The target is a DUF2268 domain-containing protein from Eubacteriales, or possibly one domain of it.

Target sequence: MNIINTISNIDDIFISGHFDLSEWKKYMDLYIPGAKEICLKDMIDCQRAGYTWEKDYLPILDGAYNDLGKIDKVVNAFAEVTQNLNDRIYEVFNRTLDVDIYLYLGLCNGAGCVTEVSGKTTILLGIEKIIEFGWYDIDSMNALILHELGHVYQKQYGLFKITTNSEKDSFLWQLFTEGVAMVFEQEILGNFNYFHQDKDNWRNWCESNIELIIRSFCDDLNTMTRDNQRYFGDWVSFENHSDVGYYLGTRFVRFMLEENSFDSIINYGLDKIKEEFDRFIGDKL

Its site is helical, mixing hydrophobic and charged side chains, and faces a 90-residue minibinder.

Starting binder: SNSLENFEPTEWEDVEVSILDAEGDLLSSFTLDEFSADSAEEAAEFARELLEDELGEEVEGEIYAFFFPDLYAFLIEDNDGEEYFVILDN

Predicted complex (target, then binder):
Amino acid sequence: MNIINTISNIDDIFISGHFDLSEWKKYMDLYIPGAKEICLKDMIDCQRAGYTWEKDYLPILDGAYNDLGKIDKVVNAFAEVTQNLNDRIYEVFNRTLDVDIYLYLGLCNGAGCVTEVSGKTTILLGIEKIIEFGWYDIDSMNALILHELGHVYQKQYGLFKITTNSEKDSFLWQLFTEGVAMVFEQEILGNFNYFHQDKDNWRNWCESNIELIIRSFCDDLNTMTRDNQRYFGDWVSFENHSDVGYYLGTRFVRFMLEENSFDSIINYGLDKIKEEFDRFIGDKL
Amino acid sequence: SNSLENFEPTEWEDVEVSILDAEGDLLSSFTLDEFSADSAEEAAEFARELLEDELGEEVEGEIYAFFFPDLYAFLIEDNDGEEYFVILDN
Repeated sequence: MNIINTISNIDDIFISGHFDLSEWKKYMDLYIPGAKEICLKDMIDCQRAGYTWEKDYLPILDGAYNDLGKIDKVVNAFAEVTQNLNDRIYEVFNRTLDVDIYLYLGLCNGAGCVTEVSGKTTILLGIEKIIEFGWYDIDSMNALILHELGHVYQKQYGLFKITTNSEKDSFLWQLFTEGVAMVFEQEILGNFNYFHQDKDNWRNWCESNIELIIRSFCDDLNTMTRDNQRYFGDWVSFENHSDVGYYLGTRFVRFMLEENSFDSIINYGLDKIKEEFDRFIGDKL
Repeated sequence: SNSLENFEPTEWEDVEVSILDAEGDLLSSFTLDEFSADSAEEAAEFARELLEDELGEEVEGEIYAFFFPDLYAFLIEDNDGEEYFVILDN
């Protein structure tokens, strides 16, 4: 796994404090060859949808460069989360990941995305969007890096994608894959109570209300849709708490870990996950 | 922004061309010794011709164009509504 911070090389992109696309192209070709076309395509798609260069791009790009305090915060959080990360993953899982991670200046494409660059799985972390969203605390950086690496681990060593015609099966599978990624974070950090979502006593609330969460998830599985689900995303809420599906998924994967290894569990198919979920419900209710 | 309103007559040398599909996968990349266009419409039709050469068929879909001083980008729909990107990079 290659971990690359390019932020010390962004000064030449700015001419008199203003973003210059020609210099940005040179920077991308030098440091992340093959990625600039992905960024340009996304920018064109957004501008066709009504975004404008002058309102939605330049202020964010120029604003990020001129905010040295926030640049330093992002760089420090990136360095802390990625410190010895290859060795930490190898010590915990006895495996390596085939992925590149870049902290770079993008074209407002997103704070973090997983894509393919020249046939290689790549995590692109856009410092301009990280600064815009204020995501420079350690918990936010763990979500941007370690959580996504948990999905990459499952893709490379297990089963991540399934085919199903059922929304019920799709939500159960999401519960599983998000629980796997959360357990991956916890194992790398050495803290089995760690949740990057834990603000304002969120974890203790989820723990105290676990039976309610389980009952409600099971009831909702038969009828919920992507438009009305309450469990996954900071834009939804279960009893005034976002992302409770991540807590529930973590508890489900930890339950399976009582009897089976992590590497065995991530190789389970949908039918086995359904069987294990029924066993989990029977144990907790 | 409407980049068509900001077009200036173009004469470029050693232009890199990239053609991408809707998923962002690179279909083709090559260099042109030179490129010129006196209008935005001429540049857009040149980009269509490059896509037609790549696909081996006529393409009659809509073009959305974006013009920077040293980079032109075109989103072009094919006859089935599939979207392609053509980038001229000076």

All structures and outcomes here come from computational prediction, not measurement. Each step edits the parent sequence, the best design so far, which is replaced only by an improvement. Residues are the binder's unless marked as the target's.

## Step 1: Glu23 and Phe85

Glu23 grazes target Lys41, and Phe85 rests on target Lys41, Ile44 and Asp45. Is Glu23 to Ser with Phe85 to Trp a gain, a loss or a wash?

A large predicted loss. The binder has no reliable placement, so contacts cannot show which edit is responsible.

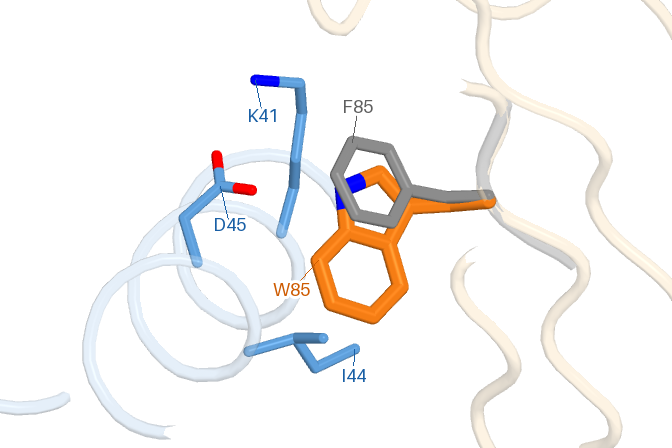
Phe85 to Trp, overlaid on the parent's pose near target Lys41, Ile44 and Asp45, with the old side chain gray, the new orange and target residues blue. The close-ups each come from a single predicted structure, whose polar contacts are dashed; the text follows the consensus of the predictions, so the two can differ.

## Step 2: Leu75 and Phe85

Leu75 touches target Arg48, beside the patch under Phe85. Would Leu75 to Trp with Phe85 to Trp make the binder better?

Probably not; it looks unchanged. Both tryptophans keep the old contacts, and Trp85 adds a hydrogen bond to target Asp45. Its tolerance here casts some suspicion on Ser23 in step 1.

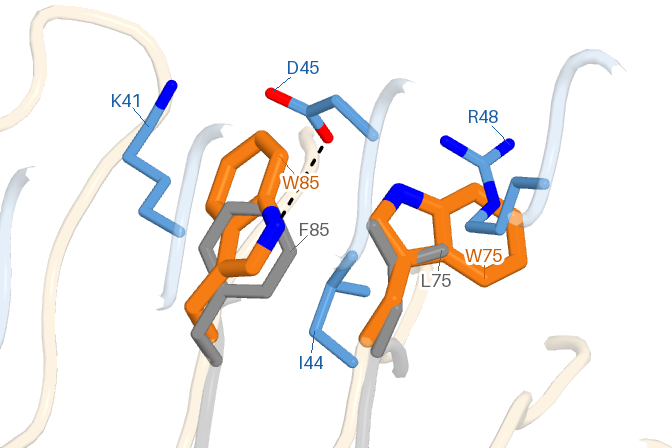
Leu75 to Trp and Phe85 to Trp, with target Lys41, Ile44, Asp45 and Arg48.

## Step 3: Glu16 and Ala22

Glu16 lies near the similarly charged target Asp29, and loop residue Ala22 makes a backbone hydrogen bond to target Lys41. Is complex formation favoured or disfavoured by Glu16 to Trp with Ala22 to Glu?

Neither, by prediction. Trp16 makes no lasting contact, and Glu22 keeps the backbone bond, which needs no particular side chain.

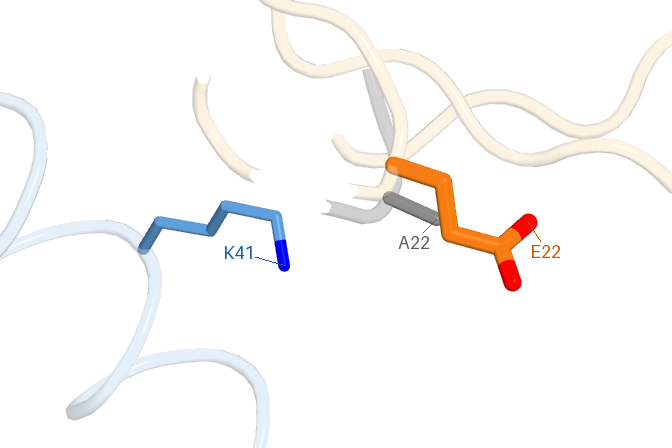
Ala22 to Glu, with target Lys41.

## Step 4: Ala73

How does Ala73 to Trp, on a strand lying against target Ile44, alter recognition of the target?

Predicted recognition worsens sharply, leaving no dependable arrangement. The indole probably cannot fit where a methyl group sits.

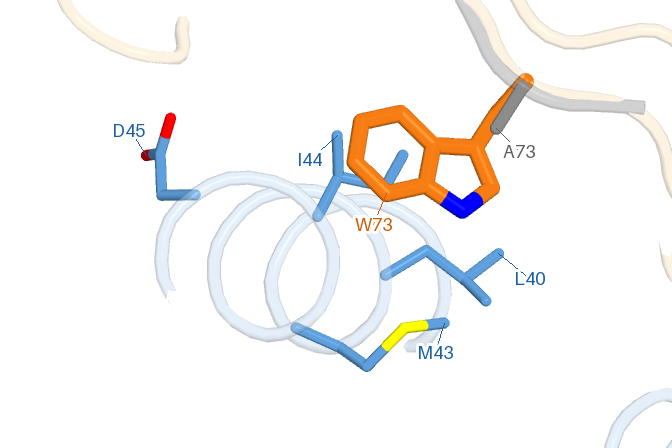
Ala73 to Trp, overlaid on the parent's pose near target Leu40, Met43, Ile44 and Asp45.

## Step 5: Asp21 and Ala73

Asp21 brushes target Lys41, and Ala73 meets target Ile44. Is Asp21 to Ser with Ala73 to Thr a gain, a loss or a wash?

A large computed loss, without a trustworthy complex. Branched threonine may crowd target Ile44, though Ser21 could contribute.

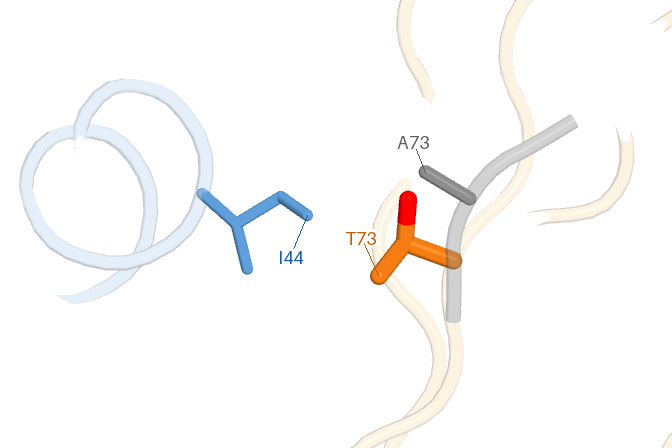
Ala73 to Thr, with target Ile44.

## Step 6: Asp70 and Ala73

Loop residue Asp70 hydrogen-bonds to target Ser22 and holds target Lys25 through a salt bridge and a backbone bond. Ala73 touches target Ile44. Would Asp70 to Thr with Ala73 to Val help?

Probably not; it looks worse, and placement is uncertain. Lost charge, crowding at position 73, or both could be responsible.

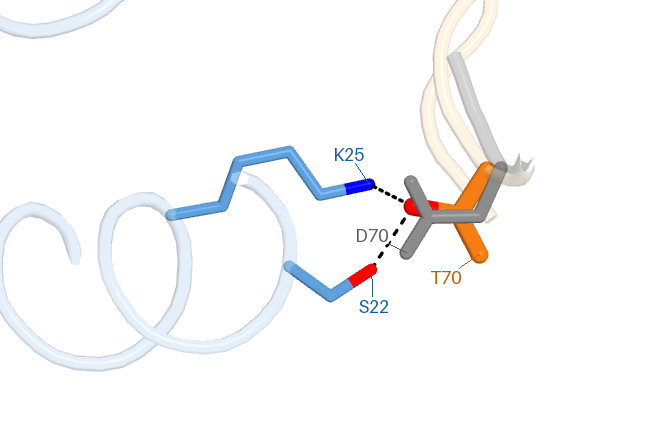
Asp70 to Thr, with target Ser22 and Lys25.

## Step 7: Phe85

From its strand, Phe85 covers target Lys41, Ile44 and Asp45. Does Phe85 to Tyr favour or disfavour complex formation?

Formation is strongly favoured in the prediction, and Tyr85 enters the parent sequence. It keeps the packing and hydrogen-bonds to target Asp45. Leu75 also reaches target Ile44, and Glu77 forms a salt bridge with target Arg48. Trp85 offers a similar hydrogen bond without a gain in step 2, so tyrosine's shape probably matters too.

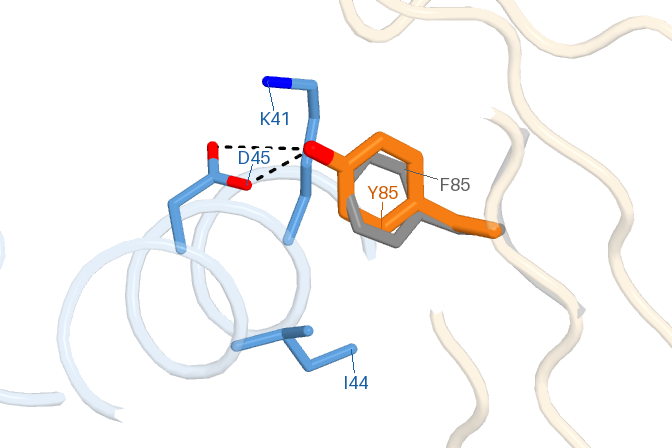
Phe85 to Tyr, with target Lys41, Ile44 and Asp45.

## Step 8: Asp21 and Tyr85

Asp21 skims target Lys41, while Tyr85 spans target Lys41, Ile44 and Asp45. How does Asp21 to Asn with Tyr85 to Ala alter recognition?

Modelled recognition worsens. Asn21 keeps the faint contact, but Ala85 reaches only target Lys41. The missing ring and hydroxyl are the likelier cause, though the edits are not separated.

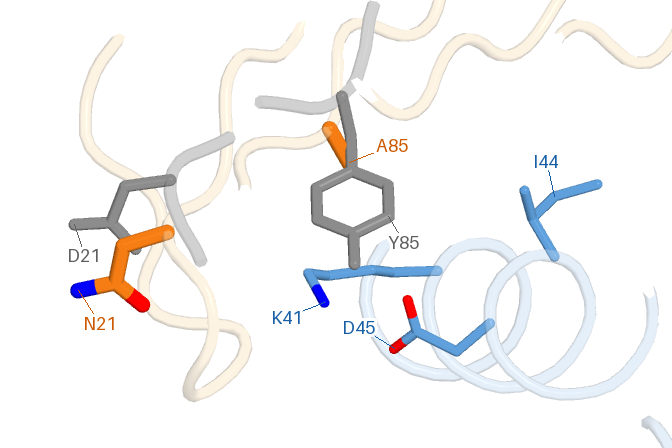
Tyr85 to Ala and Asp21 to Asn, with target Lys41, Ile44 and Asp45.

## Step 9: Tyr85

Tyr85 to Met replaces the ring whose hydroxyl bonds to target Asp45: gain, loss or wash?

A predicted loss. Met85 still touches target Lys41 and Ile44, but the hydrogen bond disappears, as does Glu77's salt bridge. Hydrophobic contact alone seems a poor substitute.

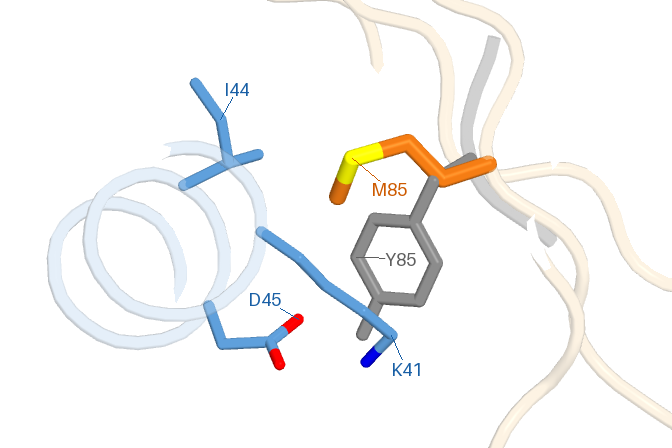
Tyr85 to Met, with target Lys41, Ile44 and Asp45.

## Step 10: Ala22

Ala22 bonds through its backbone to target Lys41. Would Ala22 to Glu alone make the binder better?

Probably not; it looks unchanged. The backbone bond persists, and the new carboxylate forms no steady salt bridge with that lysine.

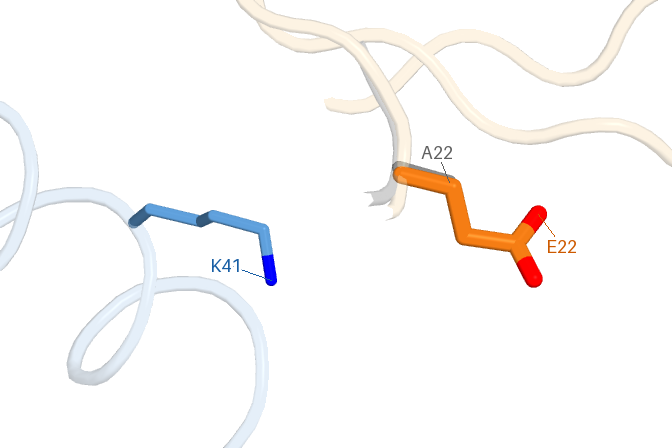
Ala22 to Glu, with target Lys41.

## Step 11: Asp70

Asp70 bonds to target Ser22 and pairs with target Lys25. Is complex formation favoured or disfavoured by Asp70 to Asn?

Disfavoured, by prediction. Asn70 only grazes those residues, and Ile87 loses contact with target Glu37. Asparagine is similar in size but neutral, suggesting that the charge anchors this loop.

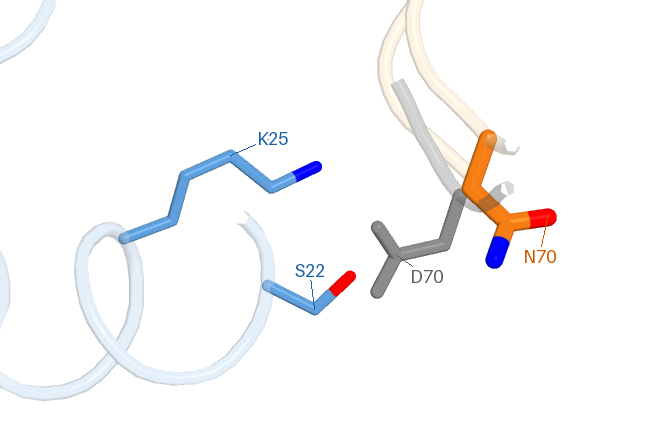
Asp70 to Asn, with target Ser22 and Lys25.

## Step 12: Ala65 and Ile87

Ala65 has no consistent target contact, while strand residue Ile87 leans on target Glu37 and Leu40. How does Ala65 to Gly with Ile87 to Leu alter recognition?

Predicted recognition improves, and both edits join the parent sequence. Leu87 touches the same residues and Gly65 gains no partner, so the contacts do not explain the improvement.

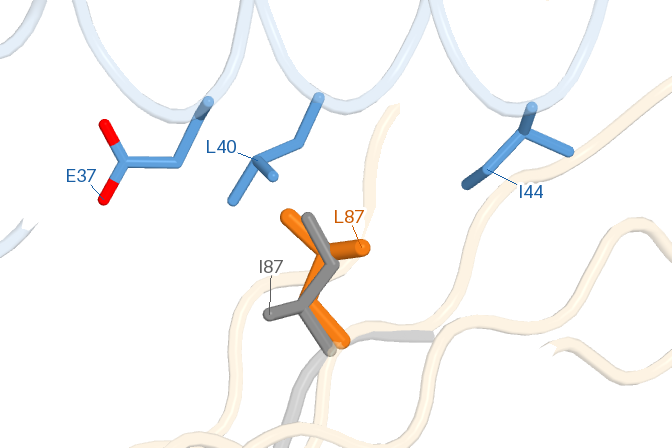
Ile87 to Leu, with target Glu37, Leu40 and Ile44.

## Step 13: Tyr64 and Tyr85

Tyr64 lies against target Arg48, and Tyr85 against target Lys41, Ile44 and Asp45. Is Tyr64 to Trp with Tyr85 to Trp a gain, a loss or a wash?

A large predicted loss, with no convincing placement. Giving up Tyr85 probably costs something, and extra bulk at position 64 may add to it.

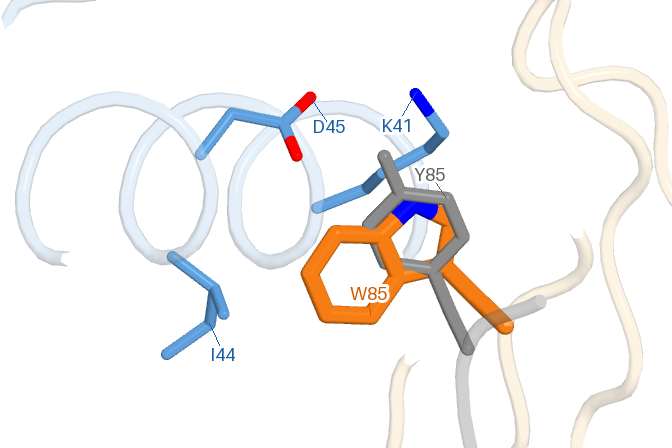
Tyr85 to Trp, with target Lys41, Ile44 and Asp45.

## Step 14: Glu16 and Phe66

Glu16 now pairs with target Lys36 while remaining near target Asp29. Strand residue Phe66 contacts target Ile44, Gln47 and Arg48. Would Glu16 to Pro with Phe66 to Tyr make the binder better?

Probably, yes; the prediction improves and both are kept. Tyr66 rests on target Ile44 and Gln47 and hydrogen-bonds to the backbone of target Arg48. Pro16 makes no stable contact, Asn90 gains a backbone bond to target Lys25, and Asp89 nears target Glu37. The new bonds or reduced repulsion from target Asp29 may help, but neither edit can be credited alone.

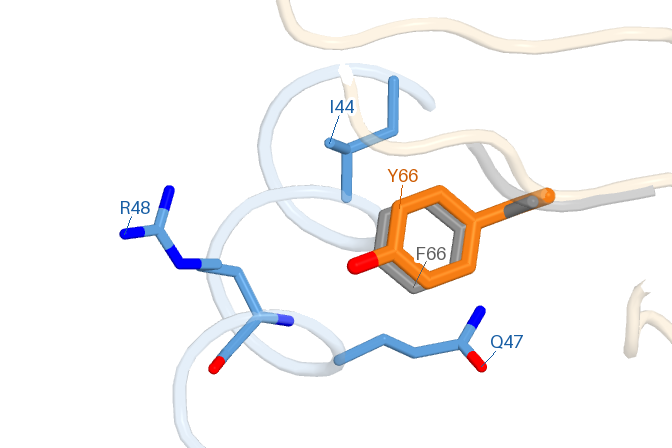
Phe66 to Tyr, with target Ile44, Gln47 and Arg48.

## Step 15: Asp70 and Leu71

Asp70 engages target Ser22 and Lys25, and Leu71 touches target Leu40. Does Asp70 to Thr with Leu71 to Val favour or disfavour complex formation?

Formation is strongly disfavoured in the model. Thr70 hydrogen-bonds to target Lys25 but loses the salt bridge and the bond to target Ser22. Val71 meets target Lys25 instead of Leu40, and Tyr66 loses its hydrogen bond. Lost charge and shorter reach plausibly both contribute.

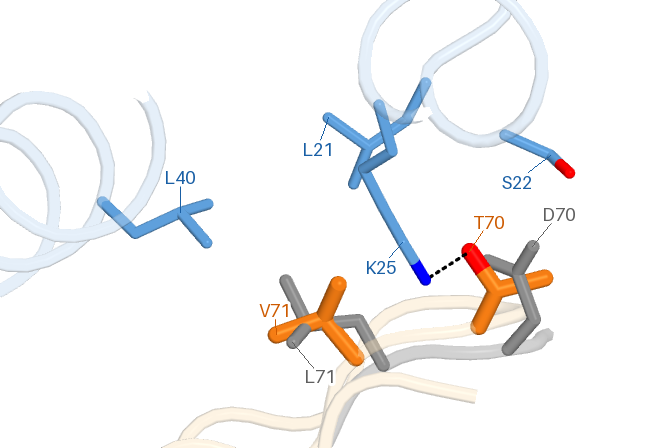
Asp70 to Thr and Leu71 to Val, with target Leu21, Ser22, Lys25 and Leu40.

## Step 16: Tyr85

Tyr85 covers target Lys41 and Ile44 and bonds to target Asp45. How does Tyr85 to Glu alter recognition?

Computed recognition worsens greatly. Glu85 touches only target Lys41, and Ala22 and Asn90 lose their backbone bonds. A carboxylate probably suits neither the hydrophobic isoleucine nor the negative aspartate.

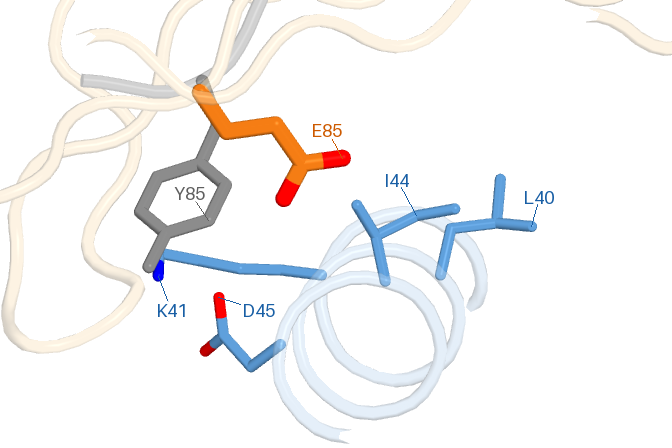
Tyr85 to Glu, with target Leu40, Lys41, Ile44 and Asp45.

## Step 17: Asn2 and Leu71

Loop residue Asn2 brushes target Gln47, and Leu71 sits against target Leu40. Is Asn2 to His with Leu71 to Tyr a gain, a loss or a wash?

A large predicted loss, with no reliable complex. Tyrosine may be too bulky at position 71, although His2 cannot be ruled out.

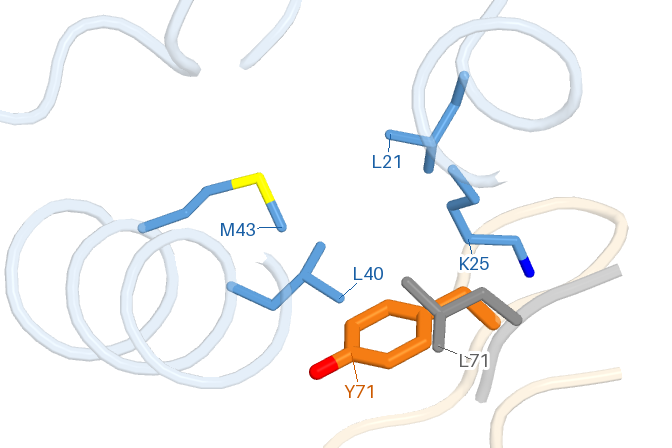
Leu71 to Tyr, with target Leu21, Lys25, Leu40 and Met43.

## What this target wants

The best design comes from step 14 and is predicted to be far better than the start. It carries Glu16 to Pro, Ala65 to Gly, Phe66 to Tyr, Phe85 to Tyr and Ile87 to Leu.

Final binder: SNSLENFEPTEWEDVPVSILDAEGDLLSSFTLDEFSADSAEEAAEFARELLEDELGEEVEGEIYGYFFPDLYAFLIEDNDGEEYYVLLDN

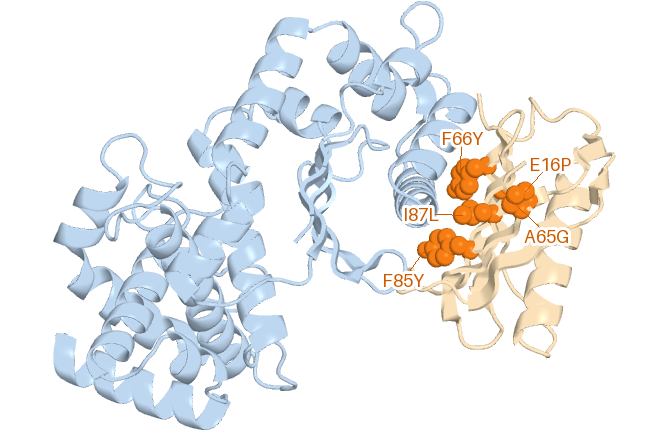
The final complex, with the target pale blue, the binder pale orange and side chains that differ from the start as orange spheres.

The predictions favour strands that cover target Leu40 and Ile44 with closely fitting side chains, bordered by polar bonds. The clearest preferences are tyrosine at position 85, combining packing with a bond to target Asp45, and negatively charged aspartate at 70, facing target Ser22 and Lys25. Position 73 appears to need a small residue such as alanine, and 71 a medium hydrophobic one such as leucine.

Tyr66 with Pro16, and Leu87 with Gly65, are supported only as pairs. Phe68, against target Leu21, Met43 and Trp53, and Asp89, paired with target Lys25 and Lys36, also carry the modelled interface, though neither is varied.

The predictions argue against bulk at 73, a neutral residue at 70, and small, flexible or acidic replacements at 85. With less certainty, they also discourage larger side chains at 64 and 71.